Editing a nanobody against a bacterial DUF1905 domain-containing protein

The target is a bacterial DUF1905 domain-containing protein: MKEPGINYQFSAKVCHHSSSPEMPGWMLVLLPKKLSFEIRKLFKELEEGWGRMKVIAQIGKSEWRTAIWFDTKQGTYLLPIKAEIRKKEQIVKDQVVNIVIMINI

The starting nanobody, numbered sequentially rather than by an antibody scheme: QVQLQESGGGLVQAGGSLRLSCAASGRGFLIIRMGWYRQAPGKERELVATIGILGSTYYADSVRGRFTIARDNAKNTVYLQMNSLNPEDTAVYYCNAEAISEWDDDAHDYWGQGTQVTVSS

In silico complex, binder last:
């Protein structure tokens, strides 16, 4: 195993969030609040800049490298889902999806 | 690539105000967070304020209550309103954008060229 990490599995509702015609098809999920606080407490030193953390995300058969960003108003991390993953996994707005994230130490 | 254009810097008397603007342009990116950093001569660049895609804000303690960050989604522009300026606010202010692309798997930081703010006593 080349990159050991800690896996977190959760379900989240997918929201459409694109404010630009140049960026169609991006969607966001919010991690659960309780999980978000646990992650931030345990992995604060892995953050890049303020509140950003590299992760590997998995939905269905798709796995990709990305990041989560802490959002103070929501009190949660947010995870963007690129259009490629949404299309591959046939994800639509308001769908609840099962997500695994790996935080690499 | 995301391109950032800053404006609004200049010279101002202590107690005065300035408003910085940063316009973002680019294709194939989702800008998750924008913000302002500053660097005074002989010092390291420091975070001043950020605003996220969902509207959440963060301020460094040194500017809290005096500076306000805001964004105009229609113009892809972020603003920093700086009130009650003092000479210790003198620095080059850099716009920052944190974005992900459809083309690669990494999150990236983009920076403006900087705008000088000078506060005279």

Every structure and every verdict on binding here comes from computation, not from experiment.

Problem: What does I32P, in the binder's CDR1, do to the starting design?

Solution: The variant ranks about the same, so the start remains the running best. Proline keeps isoleucine's contact with target W69 but loses target P80, which binder L30 picks up. Binder F29 gains a backbone hydrogen bond while CDR2 loses bonds to target T72 and K73, so gains and losses may cancel.

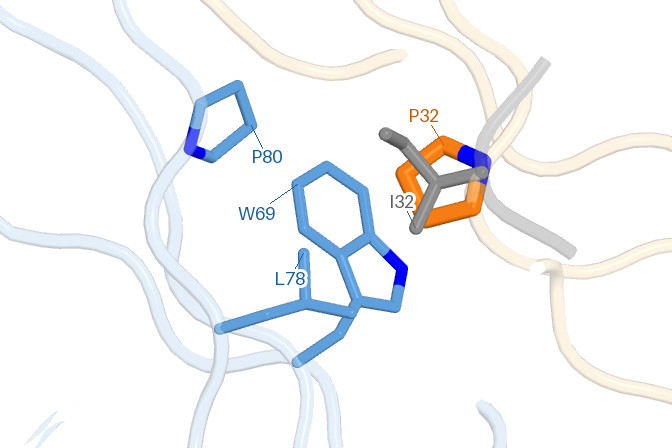
I32P near target W69, L78 and P80, with the old side chain gray, the new one orange and target residues blue. Dashes in these pictures mark polar contacts in a single prediction; some don't hold up in repeat predictions, and the text doesn't count them.

Problem: How does E98V, in CDR3, fare?

Solution: It ranks better and becomes the running best. Glutamate forms a salt bridge with target R52 and a hydrogen bond to target W69; valine instead rests against target W50 and W69. A nonpolar side chain probably suits these tryptophans well enough to outweigh the lost charge pair.

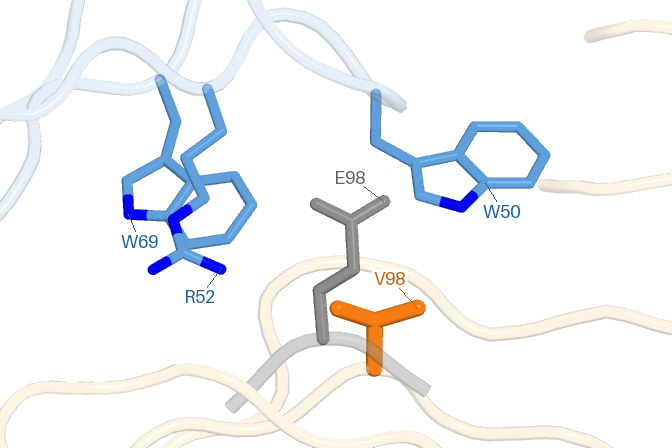
E98V with target W50, R52 and W69.

Problem: With V98 in place, what follows from I32L in CDR1?

Solution: The modelled interface deteriorates, and I32 stays. Both isomers touch target W69, so the contacts do not explain the difference. Leucine branches farther from the backbone and may fit the space less well.

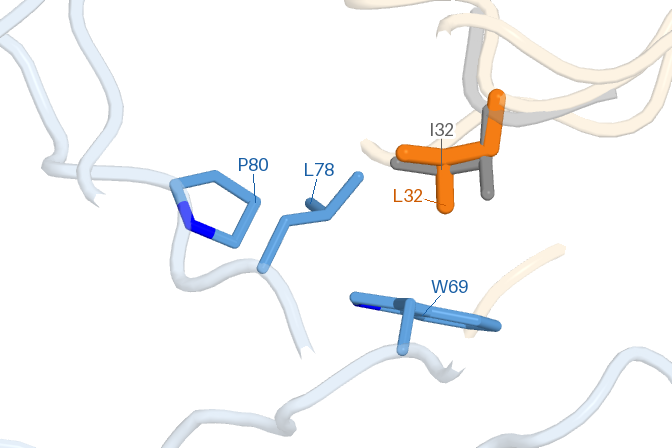
I32L beside target W69, L78 and P80.

Problem: Is L54Q, in CDR2, expected to help or hurt?

Solution: It is expected to hurt and is dropped. Glutamine keeps leucine's contacts with target D71, Q74 and L78, and hydrogen bonds appear to target Q74 and T76. However, binder V98 and I100 lose touch with target W69. The added polar bonds apparently cannot repay that hydrophobic packing.

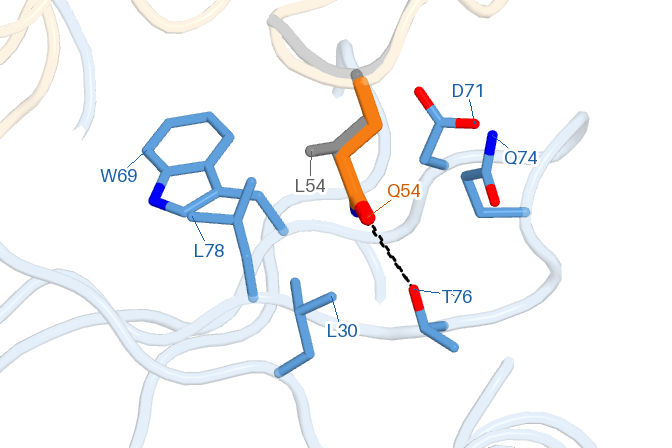
L54Q among target D71, Q74, T76 and L78.

Problem: What comes of the charge reversal D104R in CDR3?

Solution: The variant ranks worse, so D104 remains. Aspartate only grazes target K82, and arginine finds no lasting partner, while binder I100 loses target W69. A positive charge near that lysine may unsettle the loop.

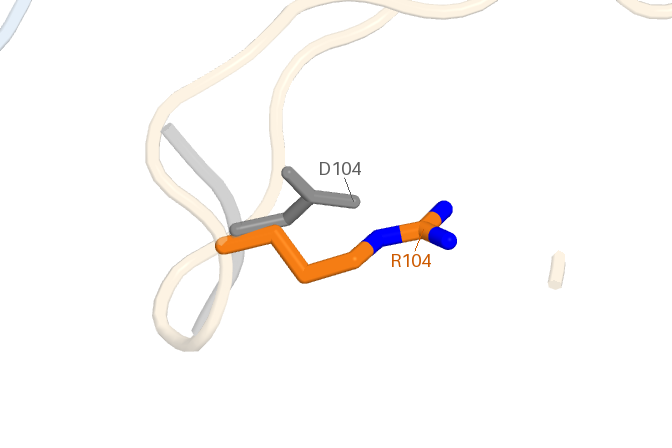
D104R, with no target residue near enough to be drawn.

Problem: How does the design respond to E102T, also in CDR3?

Solution: The modelled interface deteriorates sharply, and the edit is discarded. Glutamate lies against target W26, K82 and A83 and hydrogen bonds to the A83 backbone. Threonine retains only W26, probably because it is too short to reach the rest.

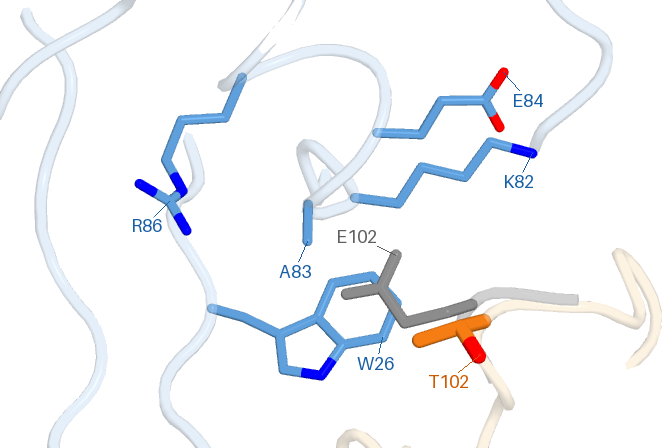
E102T with target W26, K82 and A83.

Problem: Where does R33P, in CDR1, rank against the running best?

Solution: It ranks about level and is not adopted. Proline touches target W50 as arginine does; elsewhere, binder A107 gains target R52 and binder I100 loses target W69. Arginine's length and charge seem to add little here.

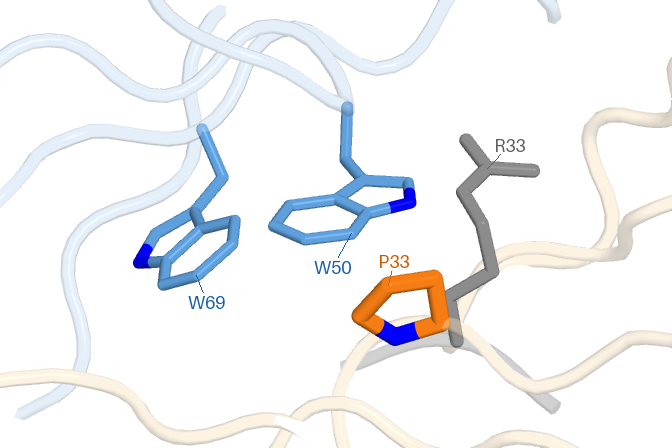
R33P beside target W50 and W69.

Problem: What is the effect of E102I in CDR3?

Solution: This variant ranks far worse, and E102 stays. No reliable binding arrangement emerges, so isoleucine's contacts cannot be described. Together with the threonine result, this suggests that shorter, branched side chains cannot replace glutamate's reach and its hydrogen bond to the target A83 backbone.

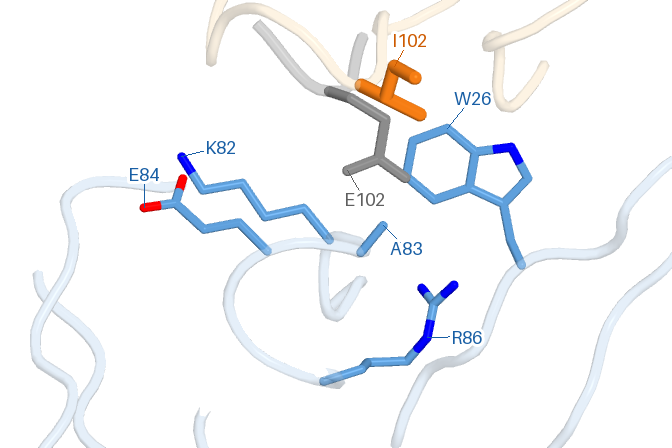
E102I with target W26, K82 and A83.

Problem: What happens with R33W in CDR1?

Solution: The modelled interface improves, and W33 joins V98 in the running best. Where arginine meets only target W50, tryptophan lies against both W50 and W69 and hydrogen bonds to the W50 backbone. Binder S56 also gains hydrogen bonds to target T72 and K73. The broad indole ring plausibly spans the target's tryptophans in a way that neither arginine nor proline can.

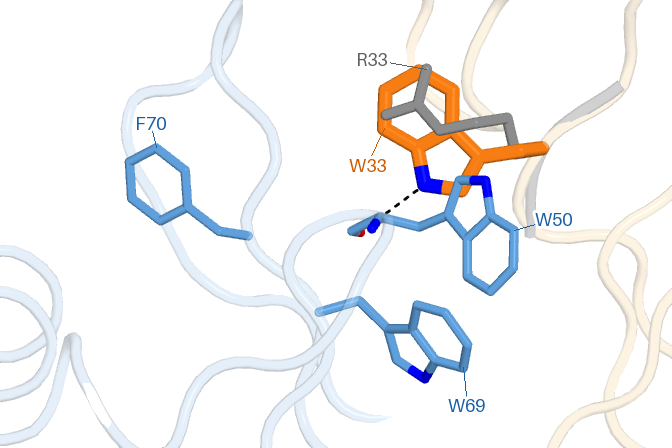
R33W with target W50, W69 and F70.

Problem: On that background, how does T50M in CDR2 fare?

Solution: It is expected to help and is carried forward. Threonine has no consistent target contact, whereas methionine reaches target W50. Binder framework residue L47 also meets that ring, although binder V98 leaves it. The longer, flexible, nonpolar side chain probably fills space that threonine leaves empty.

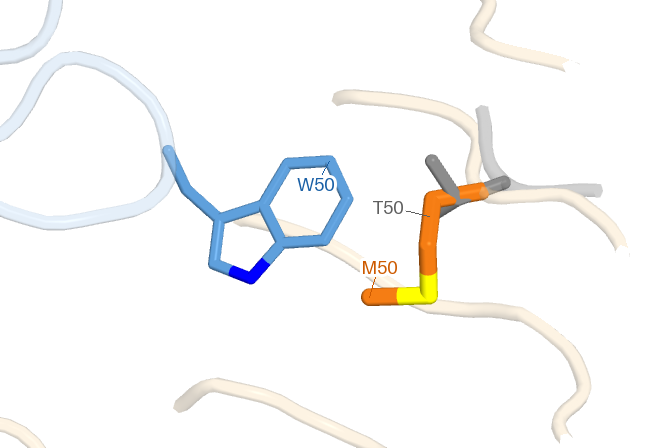
The binder's T50M beside target W50.

Problem: What does D105S do in CDR3?

Solution: The ranking hardly moves, and D105 is retained. Either residue touches target R65 and hydrogen bonds through its own backbone to target R52. Neither interaction requires a carboxylate, which may explain the tolerance.

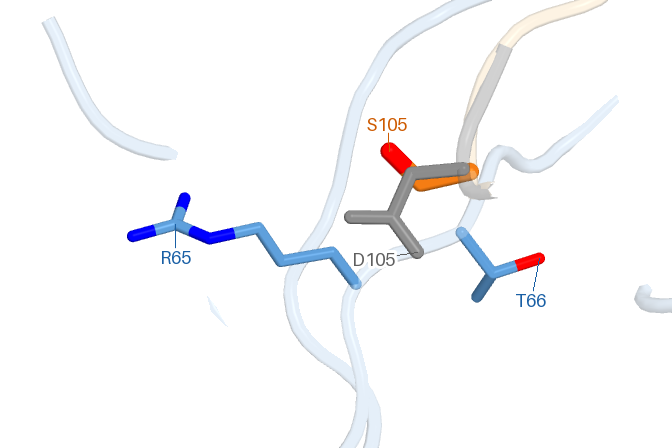
D105S near target R65 and T66.

Problem: With M50 present, what results from the reversion W33R in CDR1?

Solution: The variant ranks far worse, so W33 stays. Arginine touches target W50 and hydrogen bonds to the backbones of target W50 and F70, but lacks tryptophan's packing against target W69. Binder S56 also loses its bond to target K73, and new CDR1 contacts with target E22 and P24 do not compensate. This supports the inference that covering both target tryptophans matters more than adding hydrogen bonds.

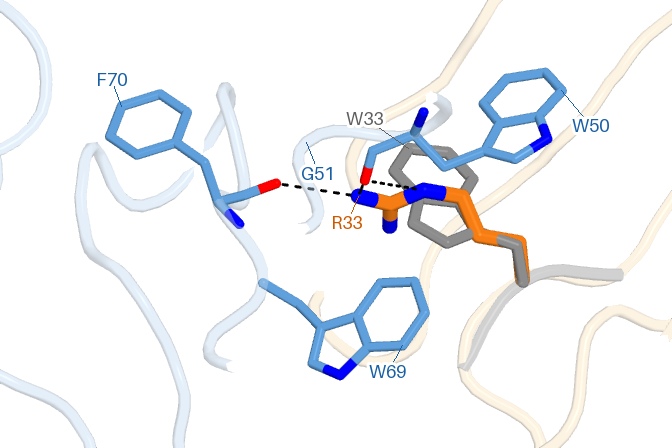
W33R with target W50, G51, W69 and F70.

Problem: How does G26R, in CDR1, compare with the running best?

Solution: It ranks much the same and is left out. Glycine skims target E22 and M23, while arginine bonds to E22 through its backbone. No salt bridge appears, so the new charge seems to go unused.

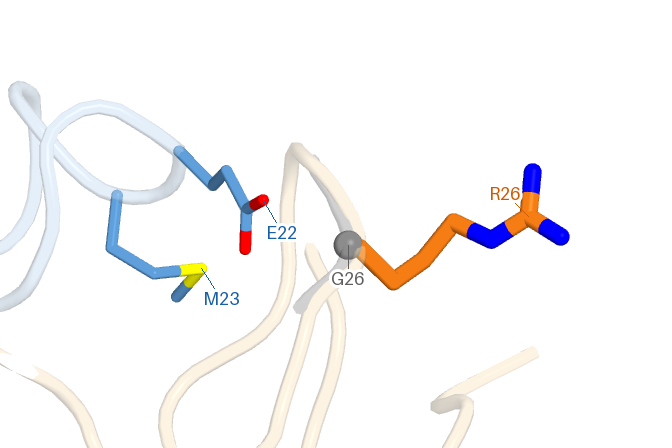
G26R near target E22 and M23.

Problem: What is expected of D106G in CDR3?

Solution: It is expected neither to help nor to hurt, and D106 remains. Aspartate's salt bridge with target R52 gives way to a glancing contact. As with E98V, pairing a charge with R52 appears dispensable.

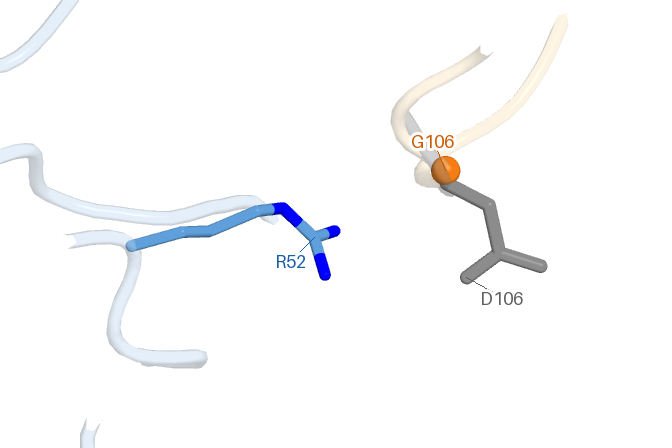
D106G beside target R52.

Problem: Does G55Y, in CDR2, change the ranking?

Solution: The variant ranks about the same, leaving the running best unchanged. Glycine and tyrosine alike merely brush target K73, so the added ring seems to find no surface to cover.

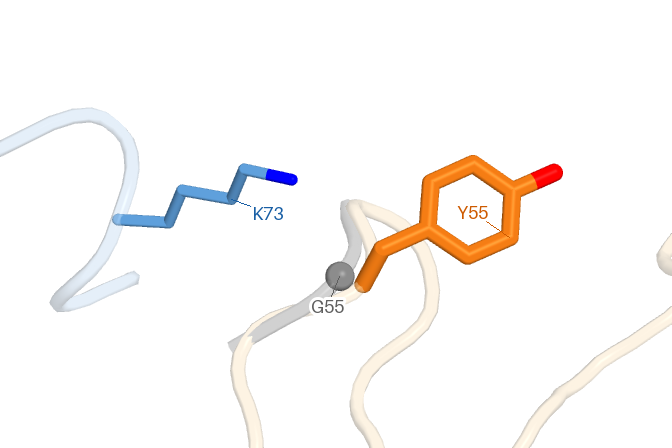
G55Y near target K73.

Problem: What follows from R27I in CDR1?

Solution: The modelled interface holds steady, and the edit is not kept. A faint contact with target E22 is exchanged for a faint one with target M23, suggesting a peripheral position where charge counts for little.

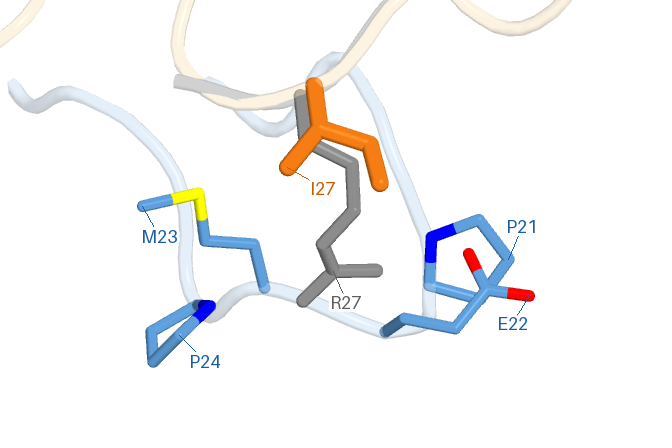
R27I along target P21, E22, M23 and P24.

Problem: How does V98I, in CDR3, fare?

Solution: It ranks on a par with the running best, so V98 stays. Valine now touches only target W69; isoleucine adds target W50, as does binder Y58. With binder W33, L47 and M50 already against that ring, further cover may be redundant.

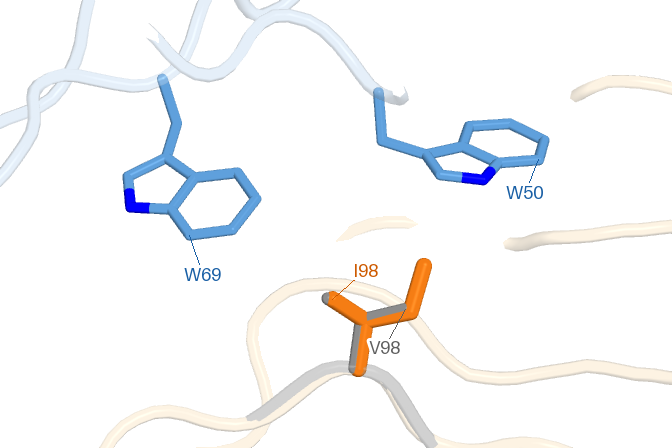
V98I with target W50 and W69.

Problem: What does I32Y do in CDR1?

Solution: It is expected to hurt badly and is rejected. Tyrosine keeps isoleucine's contact with target W69 and adds target L78, while binder D105 gains a salt bridge with target K82, so the contacts alone do not explain the drop. Since compact proline is tolerated and leucine ranks worse, a tight limit on shape and size is plausible.

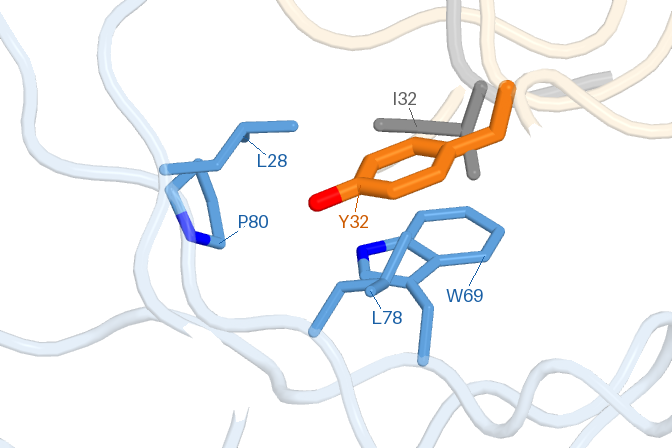
I32Y among target L28, W69, L78 and P80.

The best design overall carries E98V, R33W and T50M. It ranks far better than the start, and its interface is predicted with confidence.

Its sequence: QVQLQESGGGLVQAGGSLRLSCAASGRGFLIIWMGWYRQAPGKERELVAMIGILGSTYYADSVRGRFTIARDNAKNTVYLQMNSLNPEDTAVYYCNAVAISEWDDDAHDYWGQGTQVTVSS

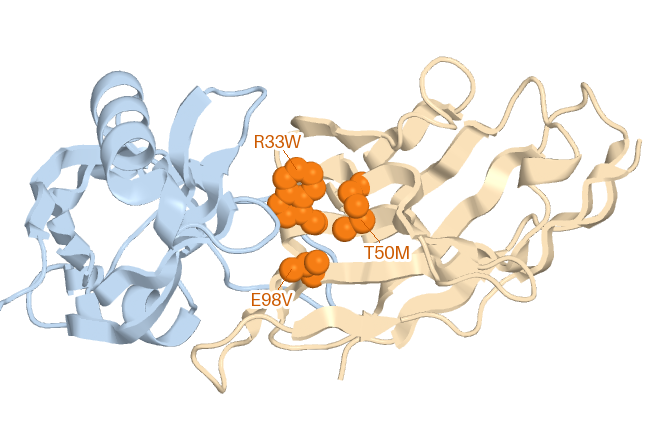
The whole final complex, with the target pale blue, the binder pale orange and the side chains that differ from the start as orange spheres.

The predictions favor a binder that covers target W50 and W69 with nonpolar side chains. On the binder, that means tryptophan at 33 to span both rings, methionine at 50 to reach target W50, and valine or isoleucine at 98, with L47 and I100 packing alongside. They also favor keeping glutamate at binder position 102, which reaches the target A83 backbone, leucine at 54, against target L78, and isoleucine at 32, where proline is tolerated in the starting design.

The edits tried at binder positions 26, 27, 55, 105 and 106 make little predicted difference. The choices to avoid are threonine or isoleucine at 102, leucine and especially tyrosine at 32, a return to arginine at 33, glutamine at 54 and arginine at 104. In these models, extra hydrogen bonds are a poor trade for well-fitted packing against the target's tryptophans.